Our target is MraZ, a transcriptional regulator from Chloroflexota. The site we will look at is a largely hydrophobic surface, built from helices, a little strand and neighbouring loops, with several charged residues mixed in.

Here is the target sequence: MFLGRFEHNLDDKSRIIIPAKYRELIKSGAYVTQGFDRNLMVLTTEVFERVVTYLNELGMTNPDARTLKRLIFSSASPVTFDKLGRFLIPAYLREFARIENHVILVGVGDYFEIWSKEEWLKQESSLQNAEVNEHRFAAFEIHTR

And here is our starting minibinder, 93 residues long: GEEEKMAEIRELAKVLPPEKRREFLSLLQALLREVRKELESGSPKAPERVAAARMMMRALVRHFFPDDQEARDRLNEIADRIVDERIERARAQ

The two are predicted to dock like this:
Amino acid sequence: MFLGRFEHNLDDKSRIIIPAKYRELIKSGAYVTQGFDRNLMVLTTEVFERVVTYLNELGMTNPDARTLKRLIFSSASPVTFDKLGRFLIPAYLREFARIENHVILVGVGDYFEIWSKEEWLKQESSLQNAEVNEHRFAAFEIHTR
Amino acid sequence: GEEEKMAEIRELAKVLPPEKRREFLSLLQALLREVRKELESGSPKAPERVAAARMMMRALVRHFFPDDQEARDRLNEIADRIVDERIERARAQ
């Protein structure tokens, strides 16, 4: 299970060191692709293949299935590691996610995300404002448990 | 209920041109129908297929709303609630 947040920098060859816990989870292979926000997601080969199998088994029409397959597969690249557990993030994915140097790795259970620090701060700021507004009065009730 | 959640999804989709709106809603409803089929099947693979369907709903929302994070967050939240409620009903049987 991918948990926690880790702050890193890319090296001069655009490689990133993966935390040891995450390296253990993806040692049998992984794919990096566009995320669901201005970020990237890293899926284990097992998770990625489950999505492929699901798409192939859908009773949807060929045009719909092709569209969904493109949404996942057109940007996906296999993750390859060097001896130190670093991987190169492909340039087209770095451009999509606006990654230049500073990154945040975010565990989200079955996969992890890679954010530029700048994009993550925008996301985190938006979440804090929504939570503060929604929970100002509800936090009062939560504490009485 | 679910009808109210679908009405909210349709309202959020009004920012799309009519042809894209129809395509988005058609694909989303197709994925939701597949979730219902998986839950009704009793298959031991249903949990992982439902999880794949959720990922595909997120990919769909990302494709149709690439520059509107608020819309994506809300649409994903509503779609997840529909799936969660269907799972709870299936477990109650």

When I call a design a stronger or weaker binder, that label is computed from a predicted structure, and nothing has been measured. Every mutation is in the binder, and each candidate is built on and compared with the best design so far, which I call the reference.

## Candidate 1: E34→V

We begin on binder helix 2 with E34→V, replacing a glutamate that rests against target L58. The binder is now predicted to bind less readily, so the reference stays. The model cannot place this variant reliably, but valine may be too short to reach that leucine.

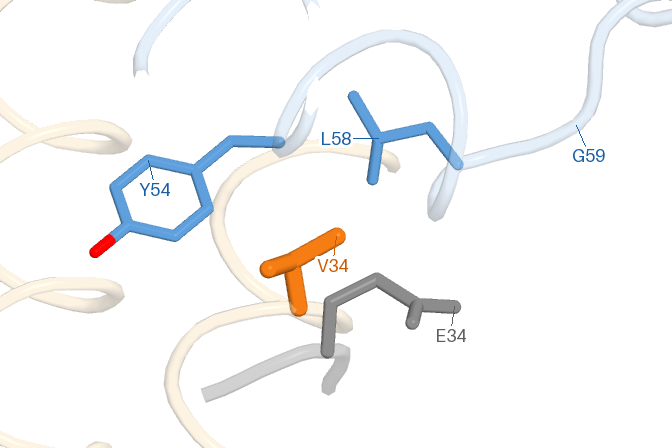
E34→V beside target Y54 and L58, with the old side chain gray, the new one orange and target residues blue. The close-ups each come from a single predicted structure, whose polar contacts are dashed; the text counts only contacts that most of the models share.

## Candidate 2: A59→S

On helix 3, A59→S adds a hydroxyl to an alanine that touches target L71. In this variant the modelled interaction weakens, and we keep alanine. No dependable arrangement emerges; perhaps a polar group is costly to bury against leucine.

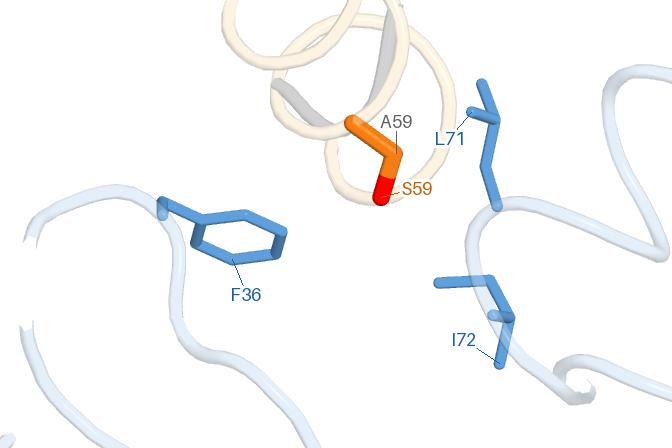
A59→S laid onto the reference pose, near target F36, L71 and I72.

## Candidate 3: H63→Y

Binder H63, a turn further along, also leans on target L71. Where H63→Y is made, predicted affinity slips, so histidine stays. The new contacts are uncertain, though the larger ring may be hard to accommodate.

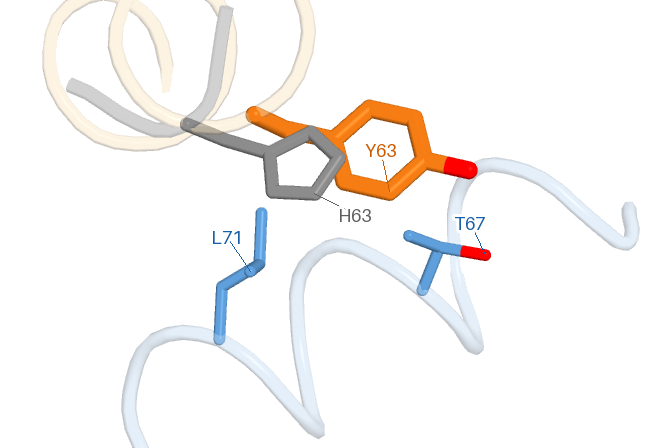
H63→Y with target T67 and L71.

## Candidate 4: R49→V

Earlier in helix 3, R49→V removes an arginine that lies against target Y54 and forms a salt bridge with E57. This variant is expected to associate less readily than the reference, and we set it aside. Its placement is unclear, but valine plausibly offers less to both target residues.

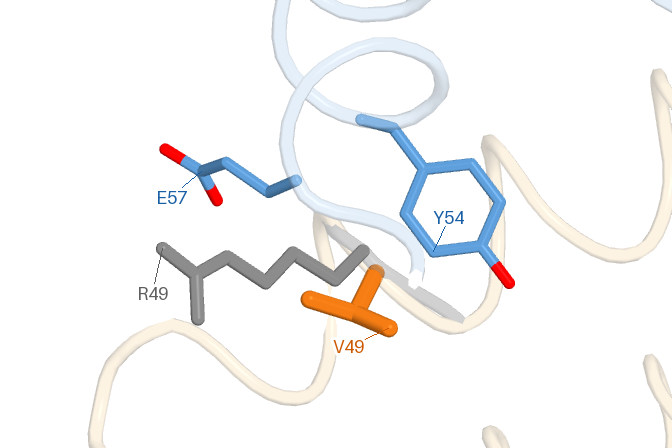
R49→V laid onto the reference pose, with target Y54 and E57.

## Candidate 5: R62→N

R62→N changes a helix 3 arginine that contacts target F36 and F96, close to the similarly charged R38. The binder now binds less readily in the prediction, so arginine remains. Without a trustworthy pose, I can only suggest that a short polar side chain is a poor partner for those rings.

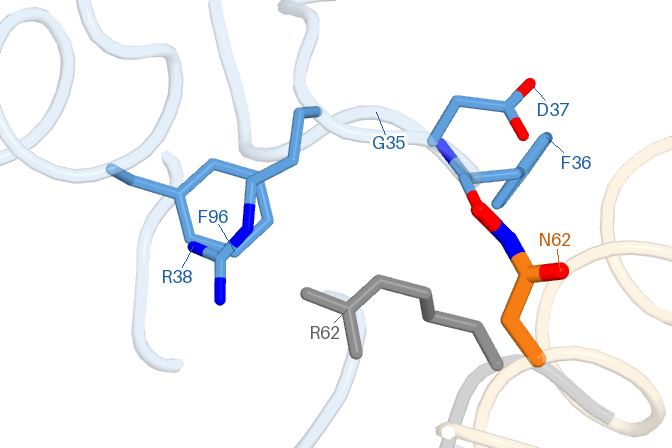
R62→N among target F36, R38 and F96.

## Candidate 6: H63→Q

Back at the histidine touching target L71, we try H63→Q. The computed interaction is weakened, no clear pose appears, and the reference holds. Since tyrosine also falls short, histidine's compact ring may suit this spot.

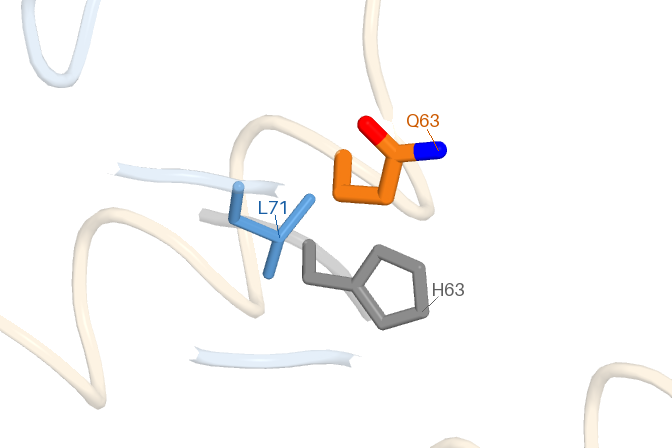
H63→Q next to target L71.

## Candidate 7: R58→Y

Binder R58, on helix 3, lies against target F36. With R58→Y, modelled affinity falls, and we keep arginine. The geometry is unresolved, but a rigid ring may fit against that phenylalanine less easily than a flexible chain.

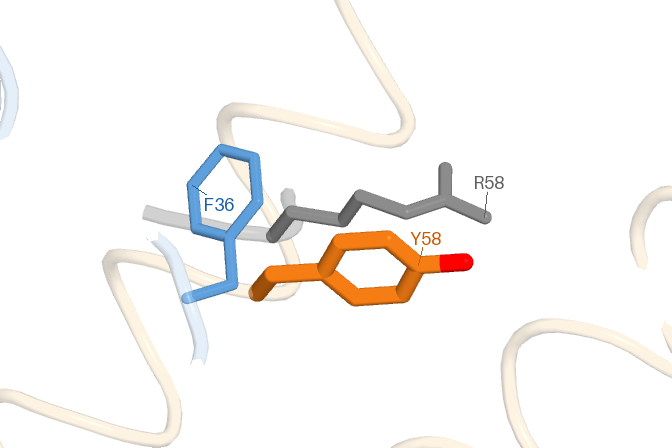
R58→Y next to target F36.

## Candidate 8: R49→Q, R58→W, R62→L

Now three arginines change together: R49→Q by target Y54 and E57, R58→W by target F36, and R62→L by target F36 and F96. The variant is predicted to associate less readily and is dropped. With no reliable structure, we cannot apportion the blame.

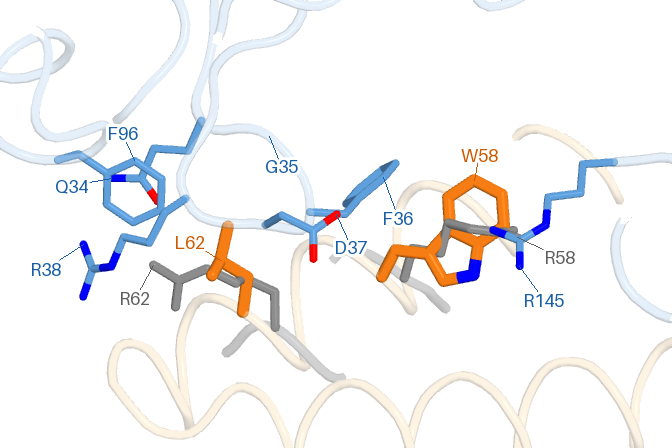
R62→L and R58→W around target F36, R38 and F96.

## Candidate 9: M56→V

M56→V shortens a side chain in the middle of helix 3, where methionine meets target Y54, L55, L68 and I72. The binder is now predicted to bind far more readily, and this becomes our reference. Valine keeps target Y54, L55 and L68 while giving up I72. The contacts alone don't explain the gain; perhaps a compact residue lets the helix seat better.

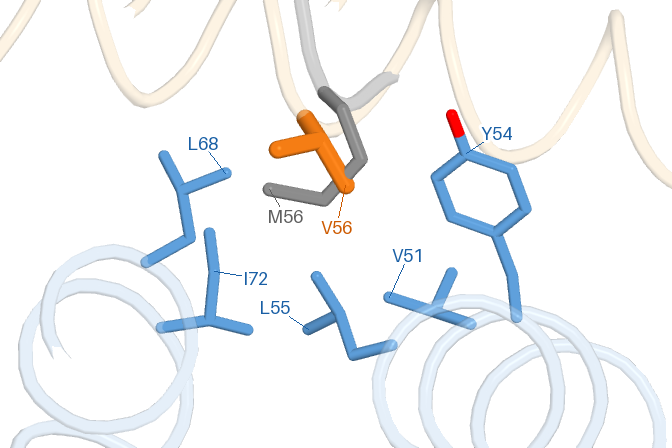
M56→V among target Y54, L55, L68 and I72.

## Candidate 10: A30→F

On helix 2, A30→F replaces an alanine that only grazes target D64. The modelled interaction strengthens, and we carry the mutation forward. Phenylalanine reaches target L58, N62, D64, A65 and L68, probably filling space that alanine leaves empty.

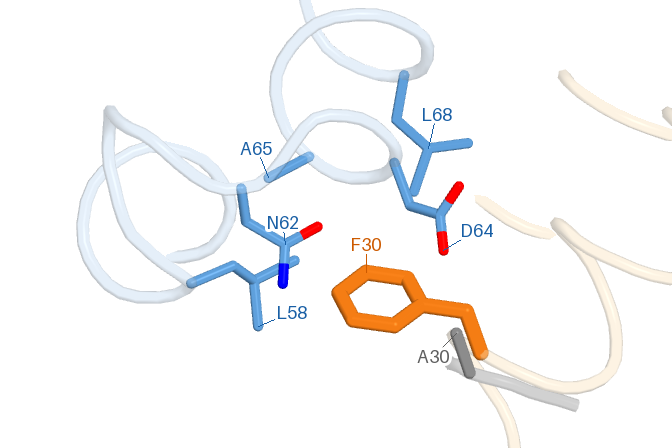
A30→F with target L58, N62, D64, A65 and L68.

## Candidate 11: L27→Q, L31→Y, R72→K

Next come L27→Q and L31→Y on helix 2, with R72→K on helix 4. Both leucines touch target L68, and L27 also meets target D64 and T67. The arginine hydrogen-bonds to the backbone of target F36 and pairs with D37. Predicted affinity drops sharply, so the reference stands. No credible pose remains. Disturbed hydrophobic packing could be responsible, as could losing arginine's hydrogen-bonding geometry.

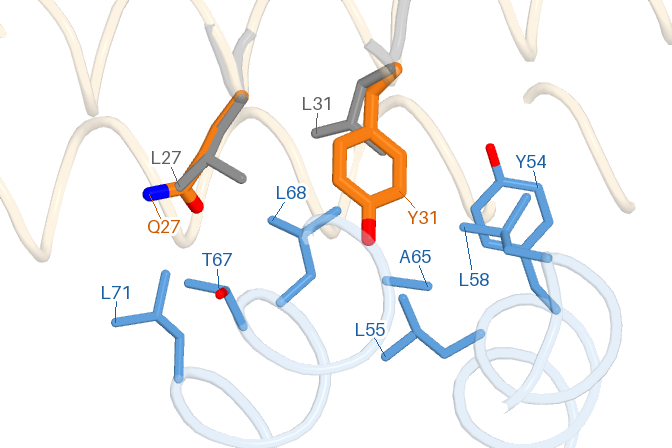
L27→Q and L31→Y laid onto the reference pose, near target L58, T67 and L68.

## Candidate 12: R49→F

R49→F puts a ring in place of the arginine contacting target Y54 and E57. The variant is expected to associate less readily, and arginine stays. Phenylalanine still touches Y54, as binder L31 now does, and binder K45 takes up a salt bridge to target E57. Apparently these contacts do not fully replace what arginine provides.

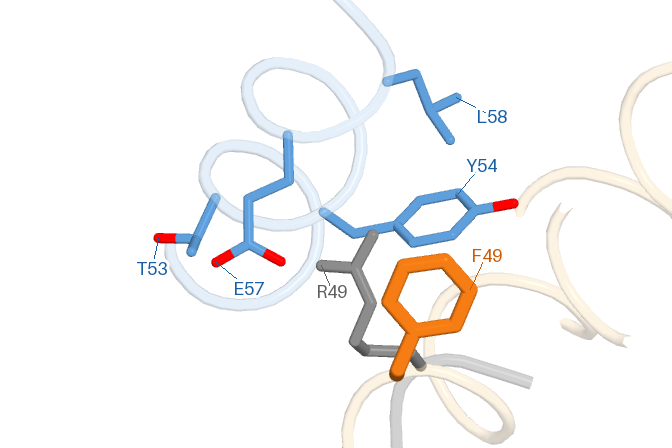
R49→F beside target Y54 and E57.

## Candidate 13: R49→E, A53→S, Q69→R

R49→E reverses that same charge, A53→S alters another contact with target Y54, and Q69→R replaces a helix 4 glutamine hydrogen-bonded to target Q123. The binder is predicted to bind about as before, so the reference is unchanged. Binder E49 sits near the negative target E57, S53 keeps its contact, and R69 hydrogen-bonds to target Q123 and S126. A gain at position 69 may offset a loss at 49, but neither is isolated.

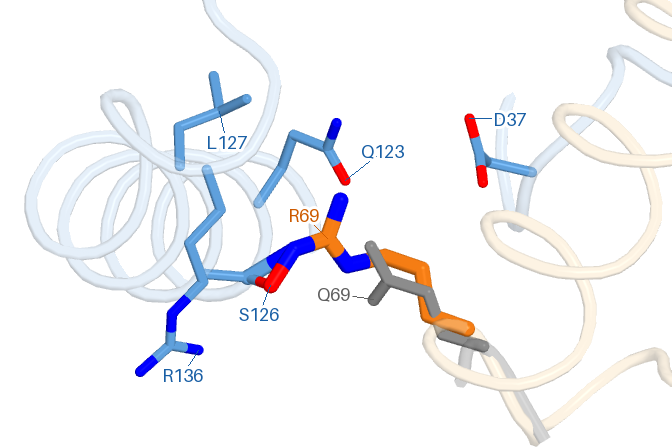
Q69→R with target Q123 and S126.

## Candidate 14: A52→V, M55→F, R62→I

A52→V, M55→F and R62→I all lie on helix 3. In the current reference, the alanine touches target V51 and Y54, and the methionine target F36, L43 and V47. The arginine contacts target F36 and F96 and hydrogen-bonds to Q34 and the G35 backbone. The computed interaction is strengthened, and all three mutations enter the reference.

Valine adds target R50, phenylalanine meets target F36, M41, L43 and V51, and isoleucine rests on target F36, D37 and F96. Binder D73 also no longer sits near the like charge of target D37. Better hydrophobic packing is plausible, though the credit belongs to the set.

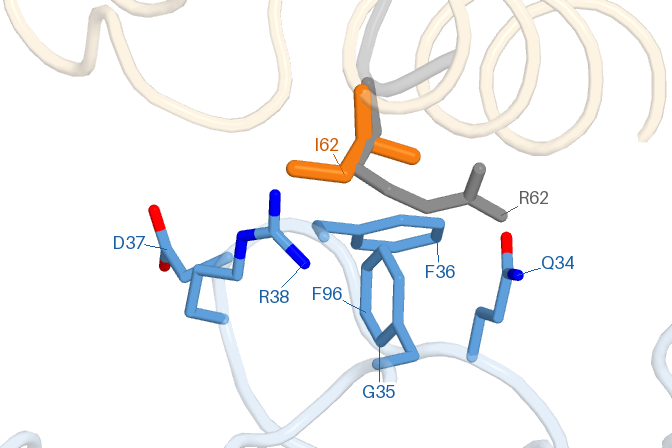
R62→I among target F36, D37 and F96.

## Candidate 15: F30→Q, A53→W, F55→M

F30→Q replaces the ring spanning target L58 and L68, A53→W enlarges the alanine against target Y54, and F55→M restores methionine by target F36 and L43. Here predicted affinity falls steeply, and we keep none of them. The model finds no convincing placement. Losing either ring could cost packing, and tryptophan may crowd the tyrosine.

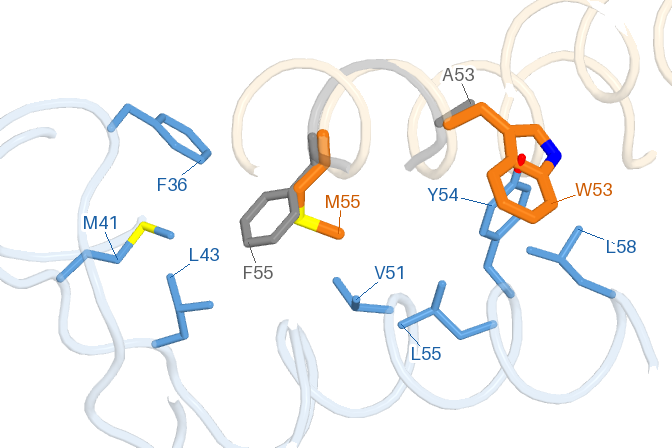
F55→M and A53→W laid onto the reference pose, with target F36, L43 and Y54.

## Candidate 16: R49→L, F55→W, R72→L

R49→L and R72→L replace the arginines paired with target E57 and D37, while F55→W enlarges the ring by target F36. This variant is expected to associate far less readily and is discarded. Tryptophan adds target T33 and I72, but binder L49 keeps only target Y54, and L72 merely brushes target R38. Losing the salt bridges and the backbone hydrogen bond may outweigh the added packing, or tryptophan may itself be too large.

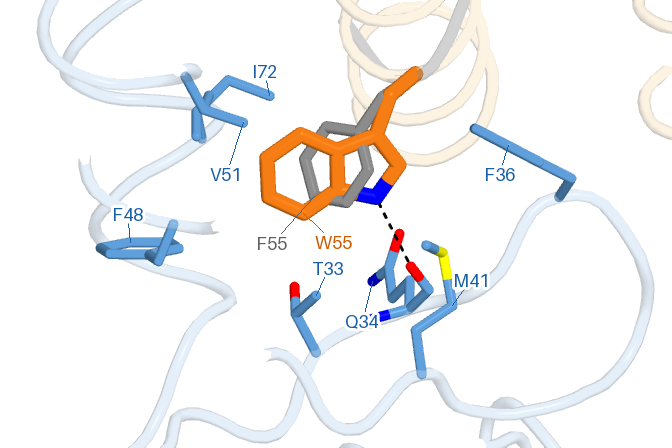
F55→W near target T33, F36 and I72, with the reference binder laid onto the new pose.

## Candidate 17: R33→Q

On helix 2, R33→Q neutralises an arginine in glancing contact with target D64. The binder is predicted to bind much as before, so the reference stays. Glutamine makes no consistent target contact, suggesting that this position contributes little.

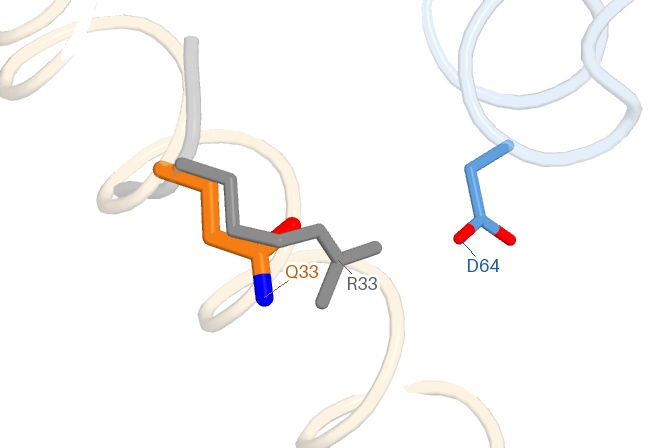
R33→Q near target D64.

## What the predictions favor

The best design overall is candidate 14, which carries A30→F, A52→V, M55→F, M56→V and R62→I. Its interface is modelled with confidence, and it is predicted to bind far better than the start.

Here is its sequence: GEEEKMAEIRELAKVLPPEKRREFLSLLQFLLREVRKELESGSPKAPERVAVARFVMRALVIHFFPDDQEARDRLNEIADRIVDERIERARAQ

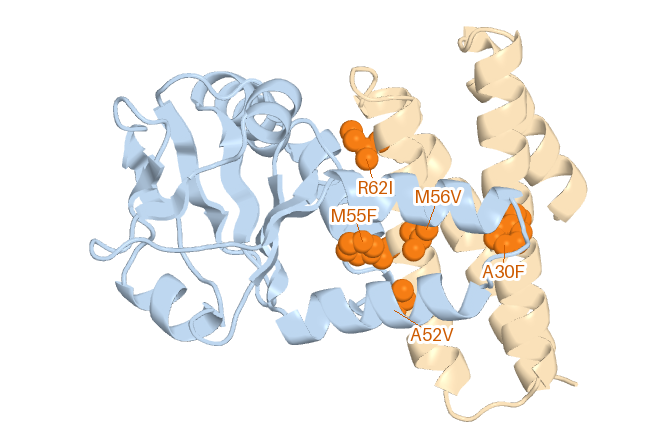
The final complex, with the target pale blue, the binder pale orange and side chains that differ from the start as orange spheres.

So what does MraZ want? The predictions favor a hydrophobic face on binder helix 3, above all a compact valine at 56 against target Y54, L55 and L68. Valine at 52, phenylalanine at 55 and isoleucine at 62 are favored as a group, covering target V51, F36 and F96. On helix 2, they favor phenylalanine at 30, which joins the leucines at 27 and 31 around target L68.

Around that core, the favored design keeps arginines at 49 and 72 opposite target E57 and D37, along with binder E34, R58, A59 and H63, where every replacement tried lowers predicted binding. Small polar side chains at 59 or 62 are best avoided. More tentatively, because these changes come only in combinations, the predictions argue against glutamine at 27 or 30, tryptophan at 53 or 55, and giving up the arginine at 72.